Nanobody binding to a putative addiction module antidote protein

The surface covered by this nanobody lies in the N-terminal part of its target, a putative addiction module antidote protein from Hyphomicrobiales. There, helices and loops present aromatic side chains alongside a series of acidic ones. All structures and binding effects described here are inferred by computation, and none is observed in an experiment.

Target sequence: MTIKTIPYDPADDLTDEQDQVEFLAEAFASGDQKFIAAALGAVARARGMSMIAEKAGVTRPALYKALSEAGDPQLSTLLGVVHALGLRLAVEPLAHSAE

Starting nanobody: QVQLQESGGGLVQPGGSLRLSCAASGFPFGFFTMSWVRQAPGEGREWVSSISFTGAQTWYADSVKGRFTIARDNVKNTLYLLMDSLKSDDTAVYYCAKVKGVRPRGEFDYWGQGTQVTVSS

Folding the sequences together gives this model.
């Protein structure tokens, strides 16, 4: 058997839709833009990048770029991807915390 | 390839403290829930603690709550377990483990080799 070195892709661990939802929820809660973009990218790859791009109304190359660590998706792209995944965004108050 | 390497174990008196480290490589560490699991001599493996991939949520077994603190550094790709108020019952090999999938479902797909912690009077 010949084994080639392949980069580890988080999408490979995101095959269950409930896992995808919980993963994205924590990513969004982190408030880290680069991580959020990469996390959406991982879920989009797990679901099928061509399908997500079509439903979101962008080209596949544009979606790959927007949903990378270096990406900064426009709000319309972000909402389109979330809706293509069958999800919606909601806001919750932050917990009371000592800062 | 995925590698997890634990360190920081040793011999300590009851009431003492240790800090365990686990160096992770070969996977994007910051995307995954991580756990500490221990195995005492002649016993099965016992889950100790887990931490979510951002570190925002932590979980502990009842036997270690209030004494152990799990932490992670996603820049250094390192998992930590700070153990305080150690008891003889804490004597075990401690393993760093990657949770299978992204949720803490109690299944693990990669393990380190372990580091020995011995608590003796």

Numbering is sequential along each chain, rather than following an antibody scheme. Each candidate carries changes chosen by a script and is compared with its parent, the best design so far, called the incumbent. Changes are always in the binder and are kept only when the candidate wins.

We begin with R103H in CDR3, where the arginine lies against target E22 and forms a salt bridge with it. Predicted affinity decreases. The candidate cannot be placed reliably, but a shorter, mostly neutral histidine would probably lose that bridge.

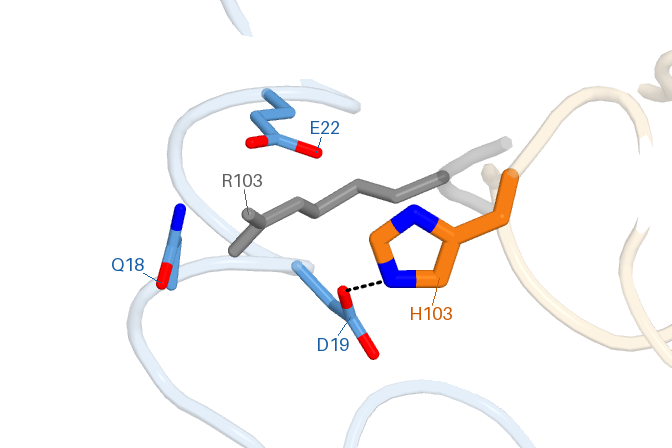
R103H is shown near target Q18, D19 and E22, with the old side chain gray, the new one orange and target residues blue. In every panel, a dashed line is a polar contact in that particular model; only those that persist from model to model count as bonds in the text.

V102N/R103K alters the same arginine and its neighbor, a valine resting on target D19 and F23. The predicted effect is negative, and the binding geometry is uncertain. Lysine keeps the charge, so the cost may lie in its different shape or in putting polar asparagine against a ring.

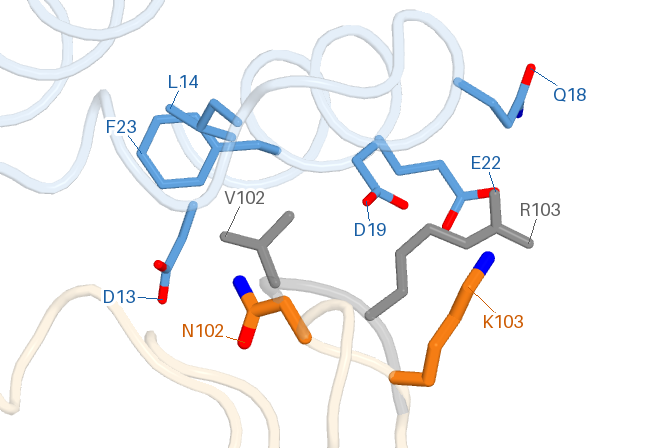
V102N/R103K is overlaid on the earlier pose near target D19, E22 and F23.

F31L/T54Y involves the other two loops. In CDR1, F31 touches target P10, F23 and F35; in CDR2, T54 hydrogen-bonds to target E26 through both backbone and side chain. The pair is expected to hurt. No dependable structure emerges, and either a smaller hydrophobic contact or a lost hydrogen bond could be responsible.

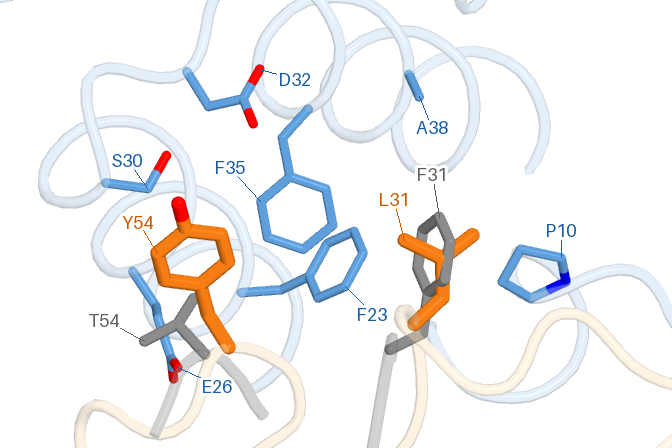
F31L/T54Y is shown with target P10, F23, E26 and F35.

T54K changes only the threonine bonded to target E26. The modelled interface deteriorates. The lysine's contacts are unresolved, but a positive charge near this glutamate is apparently insufficient by itself.

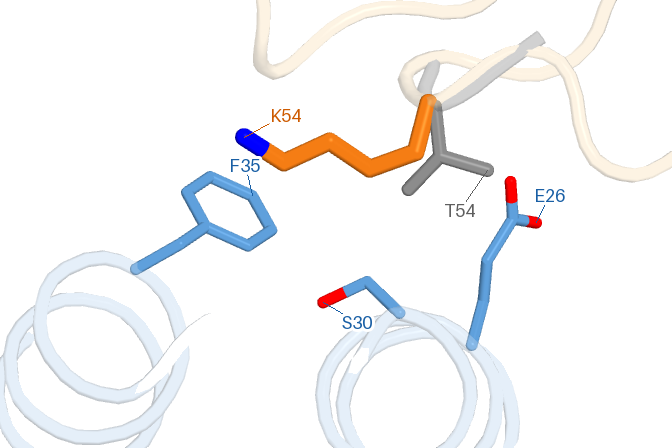
T54K is overlaid on the earlier pose near target E26, S30 and F35.

F31W/T54R replaces the ring on target P10, F23 and F35 along with the threonine on target E26. Predicted affinity increases, and this becomes the incumbent. W31 keeps the old contacts and reaches target A38 and A39, suggesting that the larger ring covers the hydrophobic patch more fully. R54 retains the backbone bond to E26 and touches F35, while the backbones of binder G55 and A56 also bond to E26. Binder R103 loses its bridge to target E22 and now pairs with D16 and D19. Neither change can be credited alone.

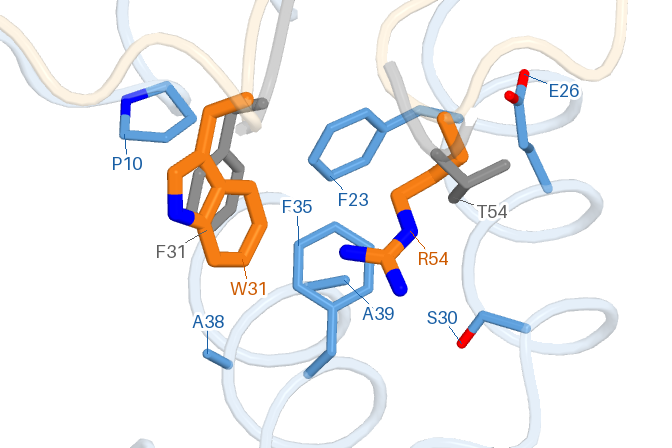
F31W/T54R is shown with target F23, E26, F35, A38 and A39.

R103N replaces the arginine that bridges target D16 and D19 and lies along Q18 and E22. The predicted effect is negative. The binder sits differently and asparagine finds no lasting partner, suggesting that arginine helps anchor CDR3 among the acids.

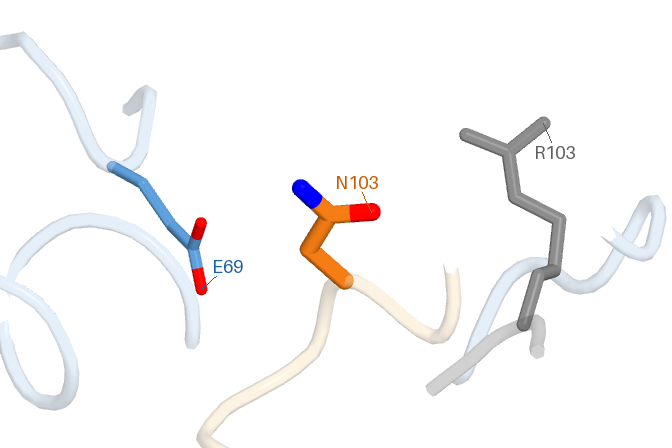
R103N is shown near target E69, with the old binder overlaid on the new pose.

In P28Y/R54H/G55H, the original proline grazes target Y8, both CDR2 residues bond to target E26 through their backbones, and R54 also meets target F35. The modelled interface deteriorates sharply, leaving no trustworthy arrangement. One possibility is that replacing glycine distorts the turn around E26.

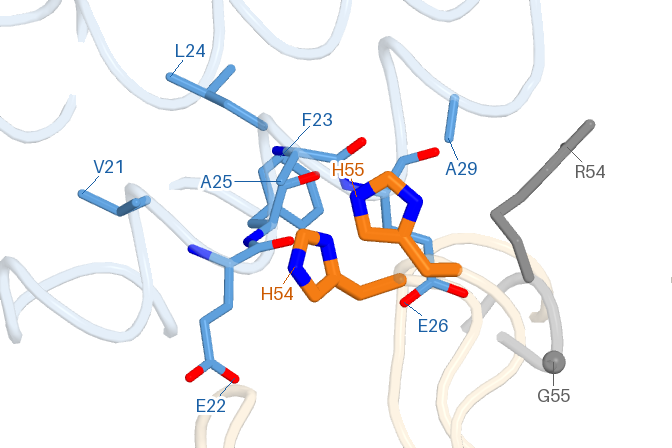
R54H/G55H is overlaid on the earlier pose near target E22, A25, E26 and A29.

P28T/W31L changes that lightly engaged proline and the tryptophan spanning target P10, F23, F35, A38 and A39. Predicted affinity decreases greatly. The new contacts are uncertain, though leucine seems too small to cover the same area.

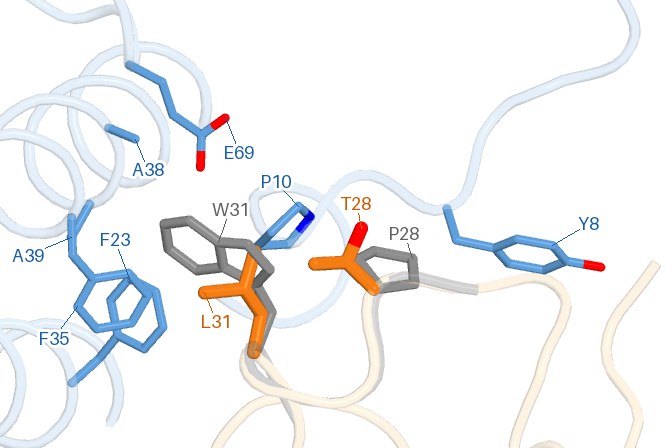
P28T/W31L is overlaid on the earlier pose near target Y8, P10, F23 and F35.

K100F/G101S/R103H alters CDR3, where K100 brushes target D13, G101 brushes D13 and D19, and R103 bridges D16 and D19. The combination is expected to hurt badly. No reliable complex is obtained; removing two positive charges beside an acidic surface is a plausible cause.

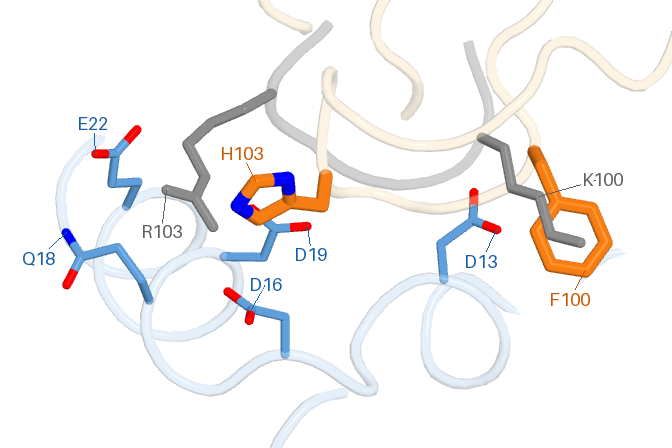
K100F/R103H is overlaid on the earlier pose near target D13, D16, D19 and E22.

G101Y puts a large ring where glycine only skims target D13 and D19. The modelled interface deteriorates. The tyrosine meets target F35 in a different binding orientation, perhaps because the original one has no room for it.

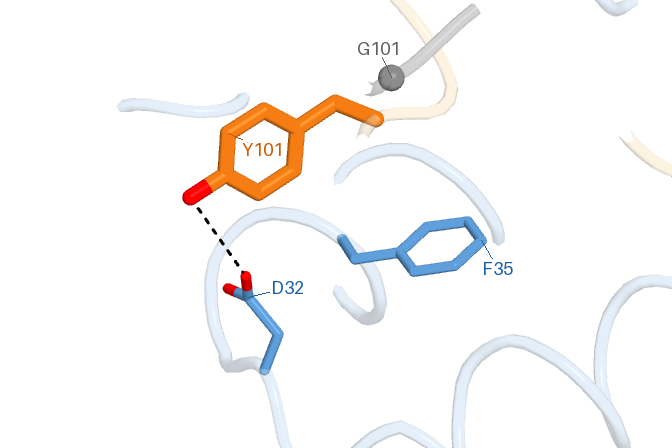
G101Y is shown near target D32 and F35, with the old binder overlaid on the new pose.

F32M/K98Y/G101K surrounds target D13: binder F32 touches it and P10, K98 forms a salt bridge with it, and G101 lies close by. The predicted effect is strongly negative. Placement is uncertain, but the new lysine apparently cannot make up for what is removed.

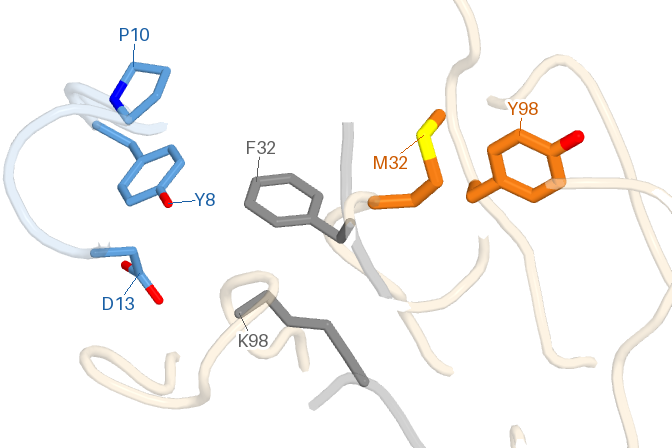
F32M/K98Y is shown with target Y8, P10 and D13.

W31L/R54L/V102I replaces the tryptophan on the hydrophobic patch, the arginine on target E26 and F35, and the valine on target D19 and F23. There is a large decrease in predicted affinity, with no settled geometry. Every candidate with leucine at position 31 has lost, which suggests a need for the ring, although that change never occurs alone.

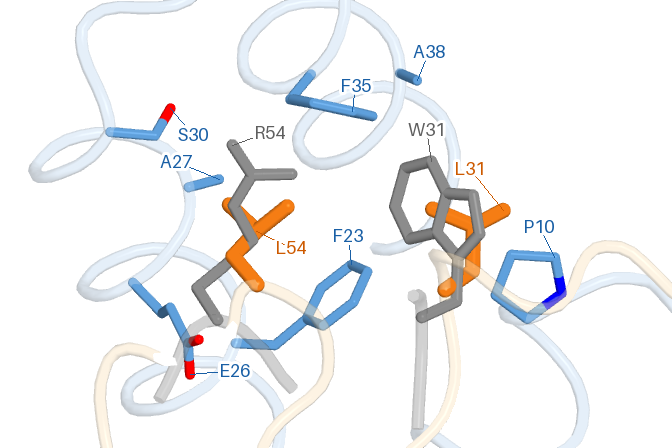
W31L/R54L is shown with target P10, F23, E26 and F35.

P28T/W31Y/R54L again changes the proline near target Y8, the tryptophan on the patch and the arginine on target E26 and F35. These changes are expected to hurt. L54 preserves the arginine's contacts, but Y31 reaches only target P10 and F35. T28 has no stable partner, and binder V2 and F27 leave Y8. Reduced hydrophobic coverage is a likely explanation.

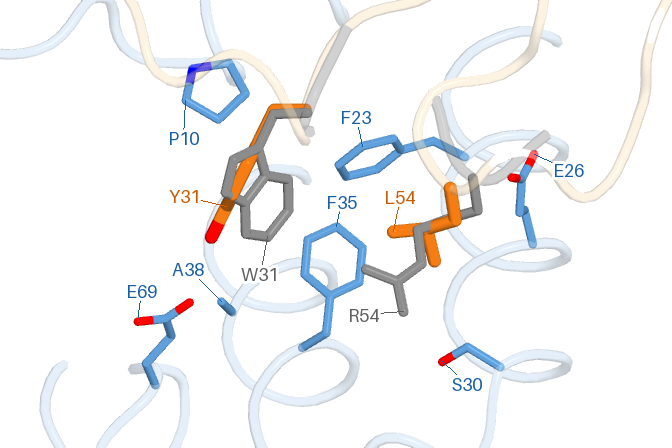
W31Y/R54L is shown with target P10, F23, E26, F35 and A38.

F32E/G101S/R103Y replaces the ring on target P10 and D13, the glycine near D13 and D19, and the arginine bridging D16 and D19. Predicted affinity decreases. The binder shifts, with Y103 on target P10, S101 just reaching target E69, and E32 unengaged. Adding an acid while removing a base probably suits this surface poorly.

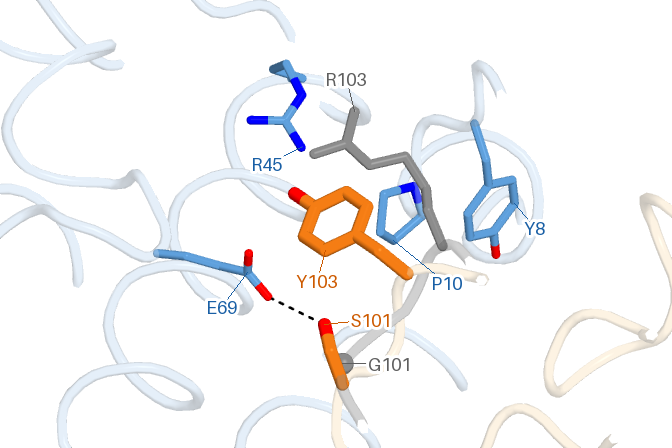
G101S/R103Y is shown near target Y8, P10, R45 and E69, with the old binder overlaid on the new pose.

G101D changes only the glycine at the edge of target D13 and D19. The predicted effect is negative. The binder adopts another orientation in which aspartate makes no consistent contact. Charge repulsion may contribute, but tyrosine also loses here, so glycine's size or flexibility may matter more.

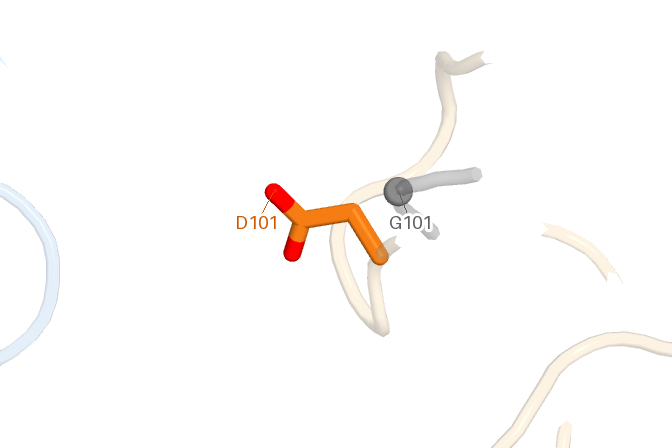
G101D is shown with the old binder overlaid on the new pose and no target residue close enough to draw.

Y110M replaces a CDR3 tyrosine lying against target Y8. The modelled interface improves, and the change joins F31W/T54R in the incumbent. Methionine touches the same residue, so the contacts do not explain the gain.

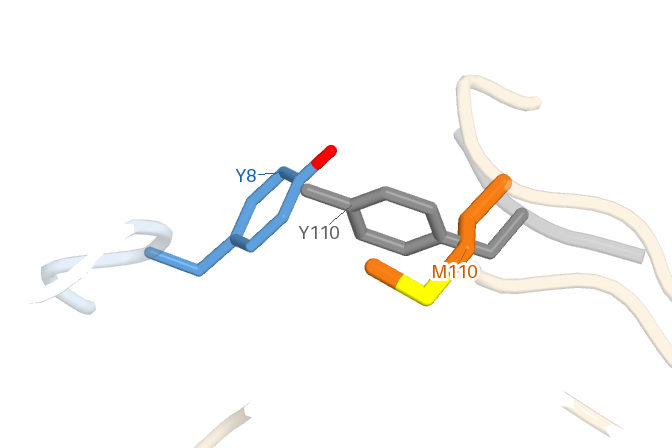
Y110M is shown with target Y8.

In F27L/G30I/Q57R, the original F27 rests on target Y8, G30 has no regular partner, and Q57 grazes target E22 and E26. The set is expected to help and is carried forward. L27 now meets target I6, I30 touches target F35, and R57 forms a salt bridge with E22. Elsewhere, binder W31 reaches Y8, R54 bridges target D32, and the G101 backbone bonds to target D13. Binder V2 leaves Y8, and F32 leaves target P10 and D13. Wider hydrophobic coverage and added charge pairing probably outweigh these losses, though no single change is isolated.

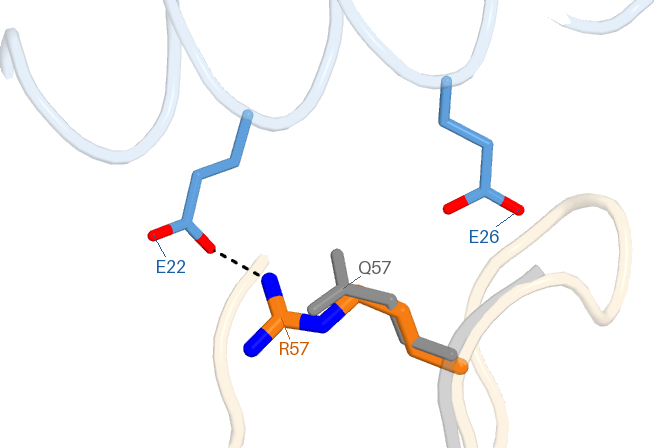
Q57R is shown with target E22 and E26.

W31M/F32M replaces two rings: W31 spans target Y8, P10, F23, F35, A38 and A39, while F32 touches Y8. Predicted affinity decreases. M32 keeps Y8, but M31 retains only P10, F35 and A38, again suggesting that the patch favors a broad side chain.

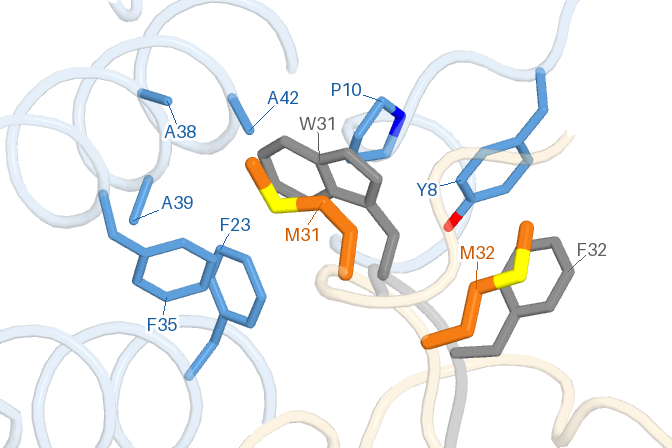
W31M/F32M is shown with target Y8, P10, F23, F35, A38 and A39.

The best design overall is therefore F27L/G30I/F31W/T54R/Q57R/Y110M. Its interface is modelled with confidence, and its predicted binding is far better than that of the starting nanobody.

Final sequence: QVQLQESGGGLVQPGGSLRLSCAASGLPFIWFTMSWVRQAPGEGREWVSSISFRGARTWYADSVKGRFTIARDNVKNTLYLLMDSLKSDDTAVYYCAKVKGVRPRGEFDMWGQGTQVTVSS

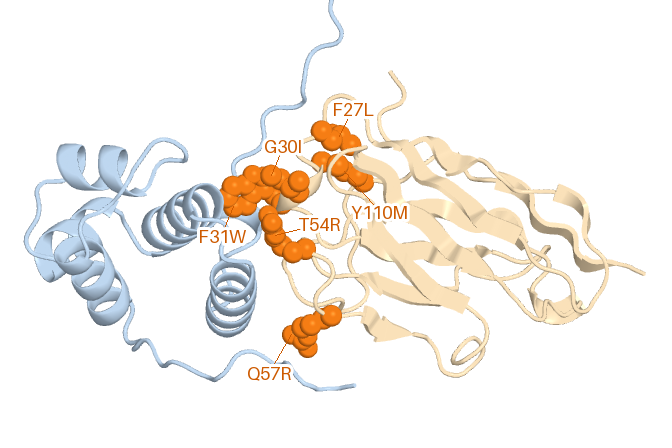
The whole final complex shows the target in pale blue, the binder in pale orange and the side chains that differ from the start as orange spheres.

The predictions favor a binder that covers the target's hydrophobic patch and pairs with the surrounding acids. At binder position 31, they favor tryptophan across target P10, F23, F35, A38 and A39, supported by hydrophobic I30, F53 and V102. Nearer the target's N terminus, binder L27 meets I6 and F32 meets Y8, and methionine is preferred to tyrosine at position 110.

Among the polar contacts, binder S52 and the backbone of residues 54 to 56 hold target E26. Basic side chains engage the other acids: binder R103 pairs with target D16 and D19, R105 with D19, K98 with D13, R57 with E22, and R54 with D32. The predictions argue against smaller side chains at position 31, replacing R103, putting bulk or negative charge at G101, and assuming that any positive charge near an acid will help. Preferences drawn from combined changes remain less certain than those tested singly.